How can a small protein cover a patch where aromatic rings, polar backbone groups and charges of both signs lie side by side? The rings call for nonpolar neighbours, while polar groups need partners to replace any water they lose. An MmcQ/YjbR family DNA-binding protein from Streptosporangiaceae poses this problem to a helical minibinder of 94 residues.

The target sequence: MNEDEFTRHALSLPEVEQTTAYGPWGFALKVRGKSFAFIAMDGDVAHVKATREEQAAWAAEDPAAFEPSYSAGRFGWVLVRLPRADSGDVRELLTEAWRLTAPKRLLPKLSDADL

The starting binder: EEEEEIKELMRELLDRLADEIEELGGDDDAIDMLITLEMVFYGLERDEEDRFSAEAVREFIEYFKRYSPRFIDEDLIALLEEALDRVIEEIERR

Backbone model:
Amino acid sequence: MNEDEFTRHALSLPEVEQTTAYGPWGFALKVRGKSFAFIAMDGDVAHVKATREEQAAWAAEDPAAFEPSYSAGRFGWVLVRLPRADSGDVRELLTEAWRLTAPKRLLPKLSDADL
Amino acid sequence: EEEEEIKELMRELLDRLADEIEELGGDDDAIDMLITLEMVFYGLERDEEDRFSAEAVREFIEYFKRYSPRFIDEDLIALLEEALDRVIEEIERR
Repeated sequence: MNEDEFTRHALSLPEVEQTTAYGPWGFALKVRGKSFAFIAMDGDVAHVKATREEQAAWAAEDPAAFEPSYSAGRFGWVLVRLPRADSGDVRELLTEAWRLTAPKRLLPKLSDADL
Repeated sequence: EEEEEIKELMRELLDRLADEIEELGGDDDAIDMLITLEMVFYGLERDEEDRFSAEAVREFIEYFKRYSPRFIDEDLIALLEEALDRVIEEIERR
């Protein structure tokens, strides 16, 4: 997966916005003001919110693509090496991050096509 | 050499910040700040051998000072600023 595919999928989810608040370092992807993913500017690395249980499962399944974020990993965040990651896996991870973060009212807006 | 000292100081700041955030219950805004700082650090590690960025390190320091929610480790920040000054002087000497 690449940066454009990552961003395009995240922005396809209900009420997602991209911000550039952090200078040249990257972008945050937010729903209703809360971040569920970050992507490095010109980088091939992203950070995606997950539960500790999901984080461990992803890292075990494909350790070349997924690992706990260096510092934020203790809070369940997953570092994704986008060039090494299967696009379907990353779409699933992003959708679940959105589900963990979005207000409950928005969950019905998530369609099977977004999955 | 000096670049490696800077990276080690940045790692230490990230570790301490993560410890503080965890003790305080994992505030979402603080985690956002932590991840942003982690992205700066990761970028420096990937490309540091040929393209050290004094600007990125300076922005790391300014971001940390501005958005550290409860605690500024003034001693670590001072060490990082001093190390960065030495790197800038070395570059200008070339």

Every structure and outcome here is computed, not measured, with each change judged by how a model scores the predicted interface. At the start, binder helix 1 lies against target Tyr70, Arg74 and Phe75, helix 2 crosses target Trp25, Phe38 and His47, and helix 3 reaches target Tyr22. Each round makes its substitutions in the binder that is the running best.

What does p.Thr36Ser + p.Gly43Ile do in helix 2? The pair scores above the start and is carried forward. Thr36 rests against target Tyr22 and Trp25; the smaller serine stays against Tyr22 and makes a backbone hydrogen bond to Trp25. Ile43 grazes that tryptophan, where glycine had no steady contact. Losing threonine's methyl may let the target loop settle closer, though either substitution could be responsible.

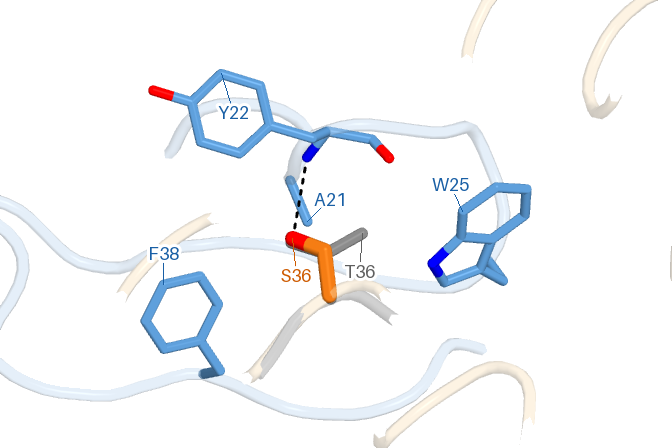
The substitution p.Thr36Ser, old side chain gray and new orange, is shown with target Ala21, Tyr22, Trp25 and Phe38 in blue. Throughout, dashed lines are the polar contacts of just the one model drawn; a bond that most other predictions lack is treated as absent in the text.

How does p.Val40Leu + p.Ala56Gly fare? It scores above the running best and replaces it. Leu40 in helix 2 leans on target Trp25, as valine did, while removing the methyl of Ala56 in helix 3 leaves only a faint touch on target Pro24. Longer reach in one place and less bulk in the other may suit the contour of this loop.

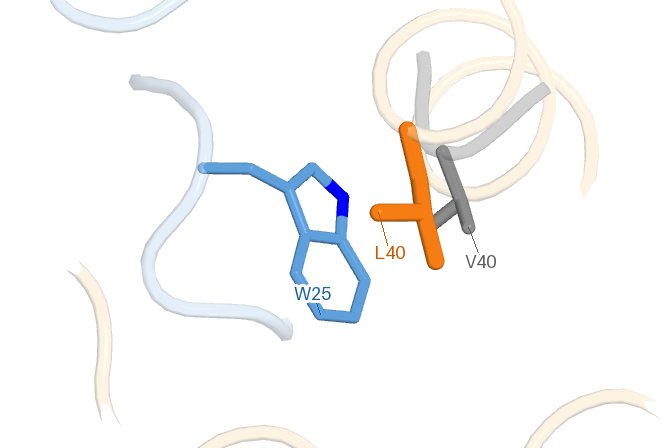
Here p.Val40Leu appears beside target Trp25.

What follows from p.Ser36Asp + p.Val57Ile? The design scores below the running best and is dropped. Asp36 keeps serine's hydrogen bonding to target Trp25 but trades the backbone of target Ala21 for that of Tyr22 and Gly23. In helix 3, Ile57 only brushes the Trp25 ring that valine rested on. Burying a carboxylate may cost more than its hydrogen bonds repay.

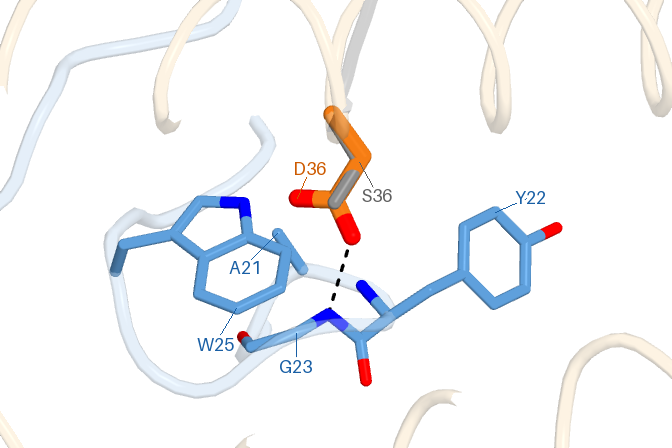
Target Ala21, Tyr22, Gly23 and Trp25 surround p.Ser36Asp.

And p.Tyr42His + p.Arg51Met? This pair scores above the running best, so both are kept. In helix 2, Tyr42 lay against target Leu79; histidine instead hydrogen-bonds to target Asp42 and nestles against Asp44 and Val45. In the binder's following loop, Met51 exchanges arginine's salt bridge to target Asp42 for close contact with Met41 and Asp42. Snug fit may matter more here than that particular charge pair.

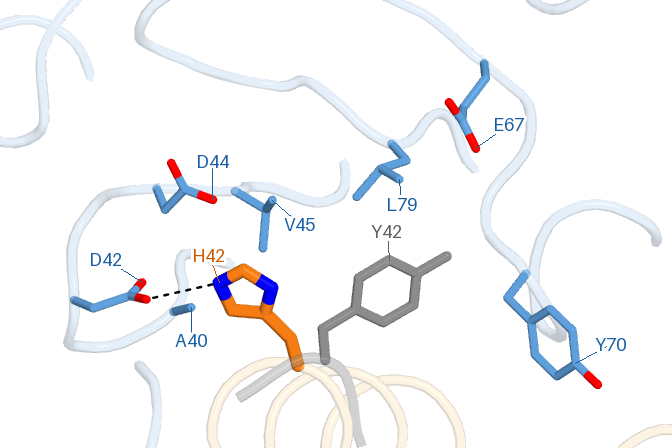
The view of p.Tyr42His includes target Asp42, Asp44, Val45 and Leu79.

Where does p.Leu40Val + p.Arg46Gln land? It scores far below the running best. Valine still meets target Trp25, although it reverses part of an earlier gain. Further along helix 2, Arg46 formed salt bridges with target Asp42 and Asp44, whereas neutral glutamine hardly reaches Asp42. Leaving this acidic loop without its positive partner probably contributes.

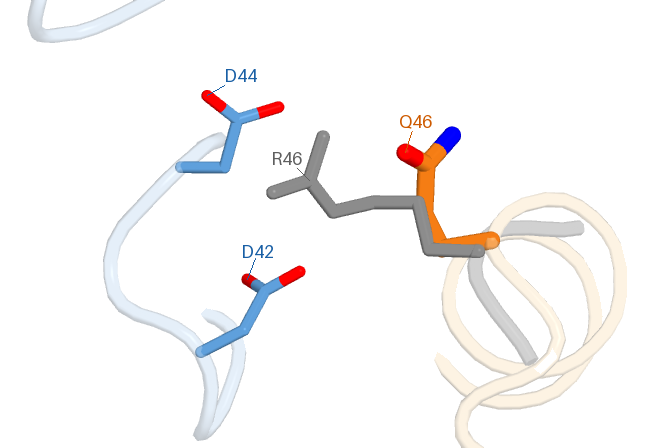
Target Asp42 and Asp44 are drawn with p.Arg46Gln.

What comes of p.Asp15Leu + p.Tyr67Arg? The result scores below the running best. In helix 1, leucine lies against target Tyr70 and Ser71 but cannot reproduce aspartate's hydrogen bond to Tyr70. Binder position 67, in helix 3, has no lasting target contact either way. The lost bond is a plausible cause, though an effect on the binder's own fold is also possible.

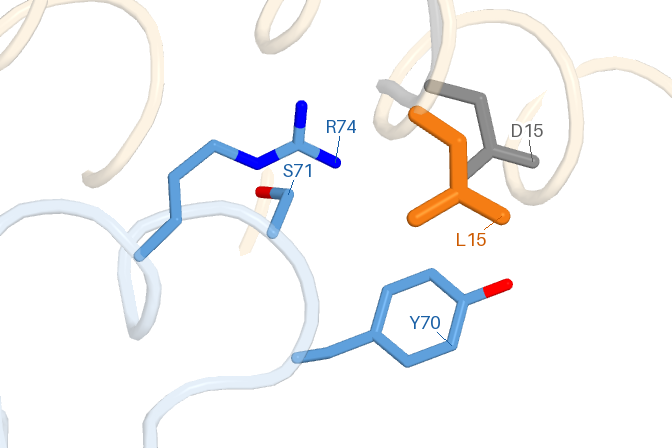
This close-up places p.Asp15Leu near target Tyr70, Ser71 and Arg74.

How does the design respond to p.Asp29Trp + p.Tyr63Phe? It scores about level with the running best, which stays. Asp29 in helix 2 only skimmed target Tyr22, and tryptophan finds no stable partner. In helix 3, Phe63 meets target Tyr22 as tyrosine did, suggesting that the binder's hydroxyl there is dispensable.

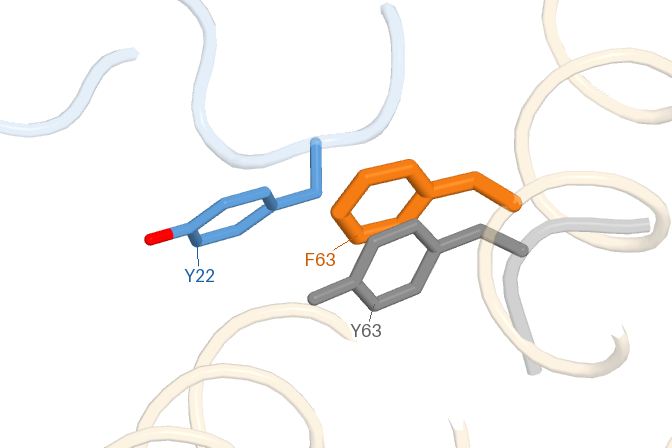
Target Tyr22 accompanies p.Tyr63Phe.

What about p.Leu34Gln + p.Gly56Ser? The pair scores much the same as the running best and is not adopted. Gln34 in helix 2 retains leucine's contacts with target Ser71, Ala72 and Phe75 and adds hydrogen bonding to Ser71. However, binder Glu38 loses its bond to that serine's side chain, so one partner may simply replace another. Ser56 sits more fully against target Pro24 than glycine did.

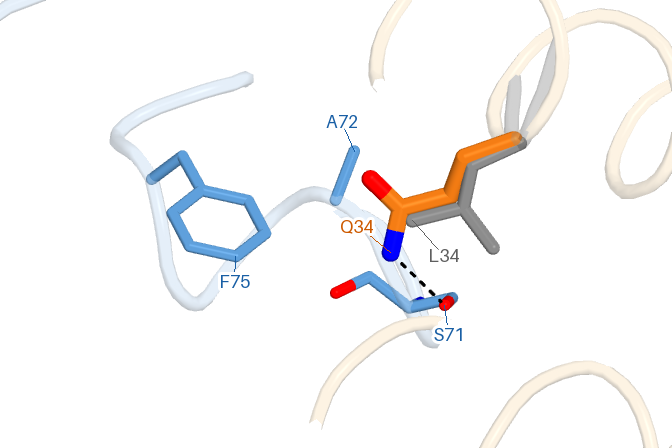
Here p.Leu34Gln is seen with target Ser71, Ala72 and Phe75.

What is the effect of p.Asp19Asn + p.Met39Phe? Together they score far below the running best. Asn19 in helix 1 reduces a salt bridge with target Arg74 to a hydrogen bond. In helix 2, Phe39 keeps methionine's target neighbours, including Phe38, Ala40 and His47, and adds Trp25 and Val45. Touching more need not mean fitting better: a rigid ring may crowd a space that flexible methionine follows, or the missing charge may be to blame.

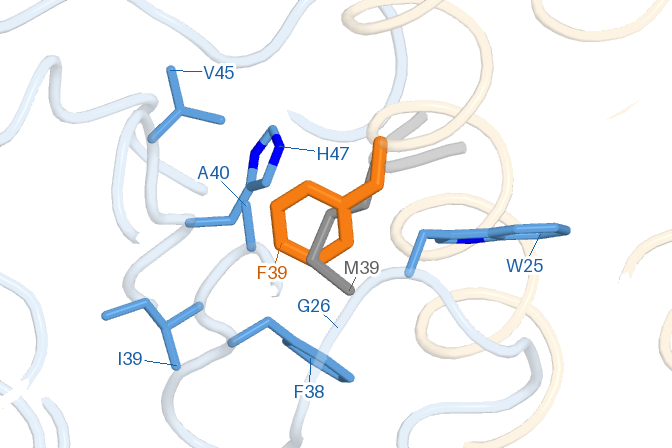
Around p.Met39Phe lie target Trp25, Phe38, Ala40, Val45 and His47.

How does p.Glu38Leu + p.Tyr63Trp compare? It scores far below the running best. Glu38 in helix 2 hydrogen-bonds to the backbone of target Tyr70 and Ser71 and to the Ser71 side chain. Leucine has no polar tip for this and merely rests on Tyr70, probably leaving those groups unsatisfied. Trp63 preserves the contact with target Tyr22, though its bulk may carry a separate cost.

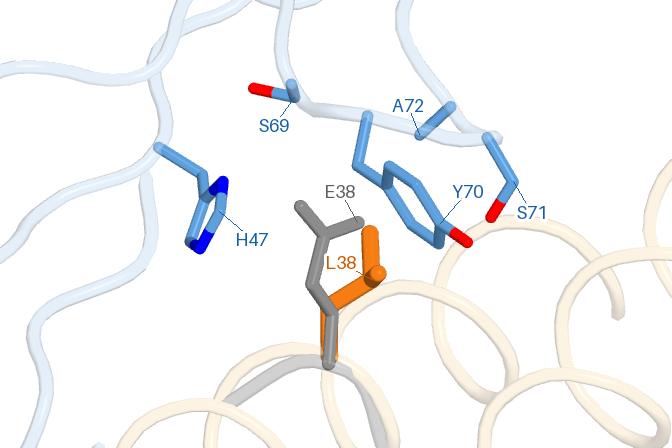
Target His47, Ser69, Tyr70 and Ser71 frame p.Glu38Leu.

What if the combination is p.Ala18Leu + p.Glu38Leu? This scores below the running best. Leu38 touches target His47 and Tyr70, again without glutamate's hydrogen bonds. In helix 1, Leu18 exchanges alanine's contact with target Arg74 for Phe75, and binder Asp19 loses its salt bridge to Arg74. Suspicion falls on the shared loss of Glu38, although neither round isolates it.

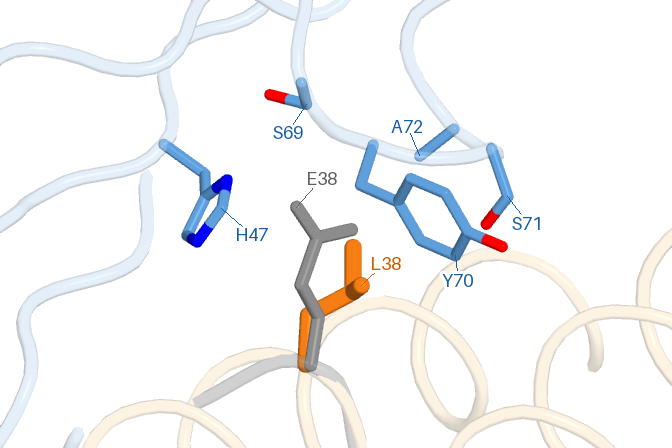
This round's p.Glu38Leu is pictured with target His47, Ser69, Tyr70 and Ser71.

What happens with p.Arg11Tyr + p.Gly56Leu? The variant scores far below the running best. Tyr11 in helix 1 settles on target Tyr70 and Leu56 on target Pro24, both previously glancing contacts. Elsewhere, binder Leu34 parts from target Phe75, and binder Glu38 from target Ser69. The added bulk may nudge the binder out of its seat.

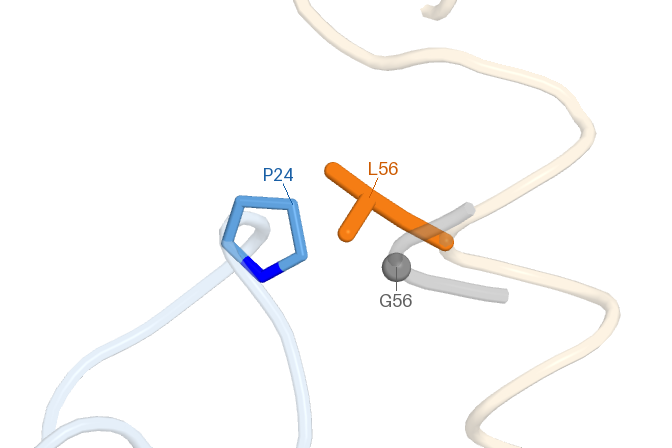
The substitution p.Gly56Leu appears next to target Pro24.

Where does p.Glu22Ile + p.Leu37Ala leave the design? Scoring far below the running best, it is discarded. Ile22 in helix 1 still lies against target Arg74 and Phe75 but lacks glutamate's salt bridge to Arg74. Ala37 in helix 2 gives up a light touch on target Trp25. The lost charge pair is a likely factor, and leucine may also have supported the binder's fold.

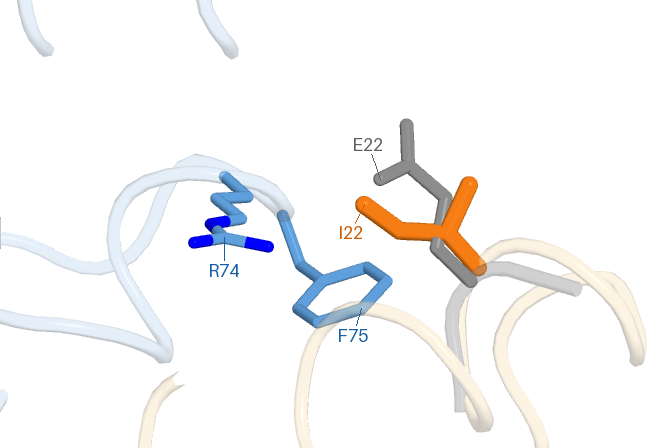
Target Arg74 and Phe75 are shown alongside p.Glu22Ile.

What do the neighbours p.Gly56Asn + p.Val57Asn bring? They score far below the running best. Val57 rested on target Trp25, and Gly56 skimmed Pro24 and Trp25; neither asparagine holds any steady target contact. Binder Ser36 also loses a hydrogen bond to Trp25. Polar amides seem poorly suited to these rings and may unsettle helix 3.

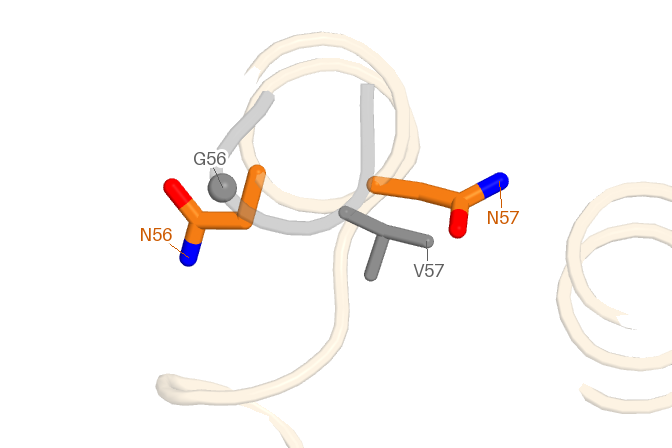
Both p.Gly56Asn + p.Val57Asn are shown with the old binder laid onto the new pose and no target residue near enough to draw.

How does p.Glu38Ala + p.Ile43Val turn out? It scores far below the running best. Alanine loses glutamate's hydrogen bonds and scarcely reaches target His47 and Tyr70, while binder Leu14 and Asp15 also lose interactions with Tyr70. Val43 gives up isoleucine's contact with target Asp42 and just grazes Trp25. As with leucine at position 38, the missing carboxylate offers a consistent explanation.

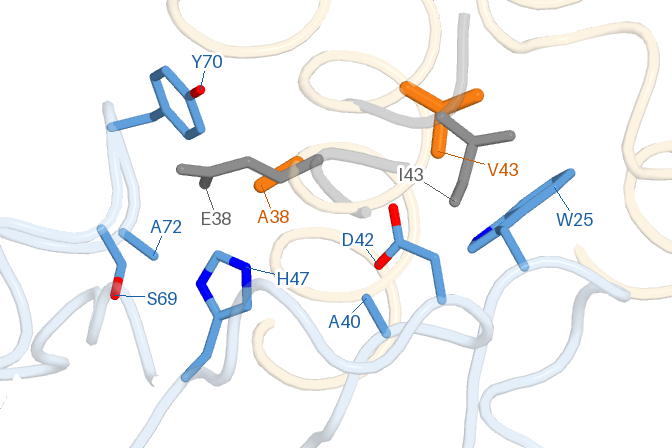
The pair p.Glu38Ala + p.Ile43Val is drawn with target Trp25, Asp42, His47 and Tyr70.

What does p.Leu34Tyr + p.Leu40Met yield? The design scores far below the running best. Like glutamine earlier, Tyr34 hydrogen-bonds to target Ser71 as binder Glu38 loses a bond there, but unlike glutamine it lets go of target Phe75. Met40 meets target Trp25 as leucine did. The tyrosine ring may fit poorly, though the contacts cannot apportion the loss.

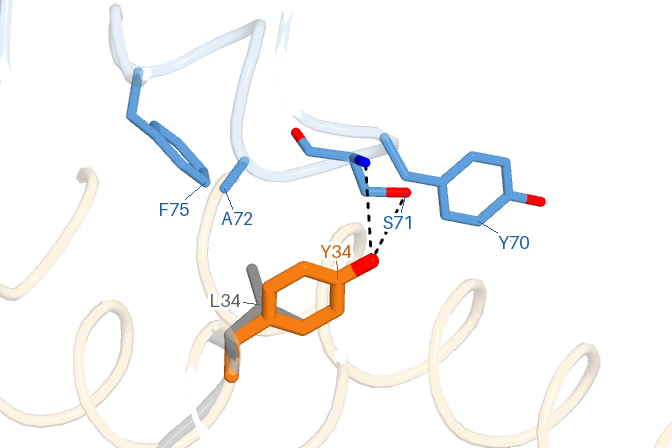
Target Tyr70, Ser71, Ala72 and Phe75 appear around p.Leu34Tyr.

The overall best comes from the fourth round and carries p.Thr36Ser + p.Val40Leu + p.Tyr42His + p.Gly43Ile + p.Arg51Met + p.Ala56Gly. It scores far above the start, with a confidently predicted interface, although whether it really binds is unknown.

Its sequence: EEEEEIKELMRELLDRLADEIEELGGDDDAIDMLISLEMLFHILERDEEDMFSAEGVREFIEYFKRYSPRFIDEDLIALLEEALDRVIEEIERR

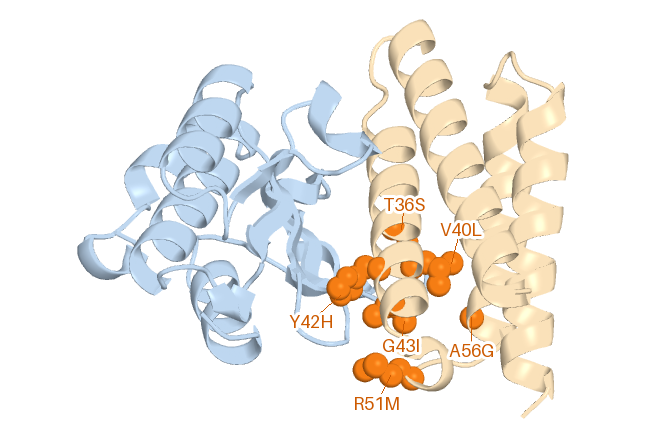
The whole final complex shows the target in pale blue, the binder in pale orange and side chains that differ from the start as orange spheres.

What, then, does this target want? Since substitutions come in pairs, lessons about single positions remain inferences. The predictions favor a nonpolar centre on binder helix 2, with Ile31, Ile35 and flexible Met39 covering target Phe38, His47 and Trp77, and a glutamate at binder position 38 to hydrogen-bond with target Tyr70 and Ser71. At the edges they favor complementary partners: binder Asp19 and Glu22 for target Arg74, binder Asp15 for target Tyr70, and binder His42 and Arg46 for target Asp42 and Asp44, with binder Ile43 and Met51 fitting alongside.

Against the target loop from Tyr22 to Trp25, they favor a binder with small, neutral serine at 36, leucine at 40, glycine or similarly compact serine at 56, valine at 57, and tyrosine or phenylalanine at 63. They disfavor designs that remove the Glu38 carboxylate, neutralize binder positions 19, 22 or 46, put rings at 34 or 39, or place larger side chains such as leucine or asparagine at 56.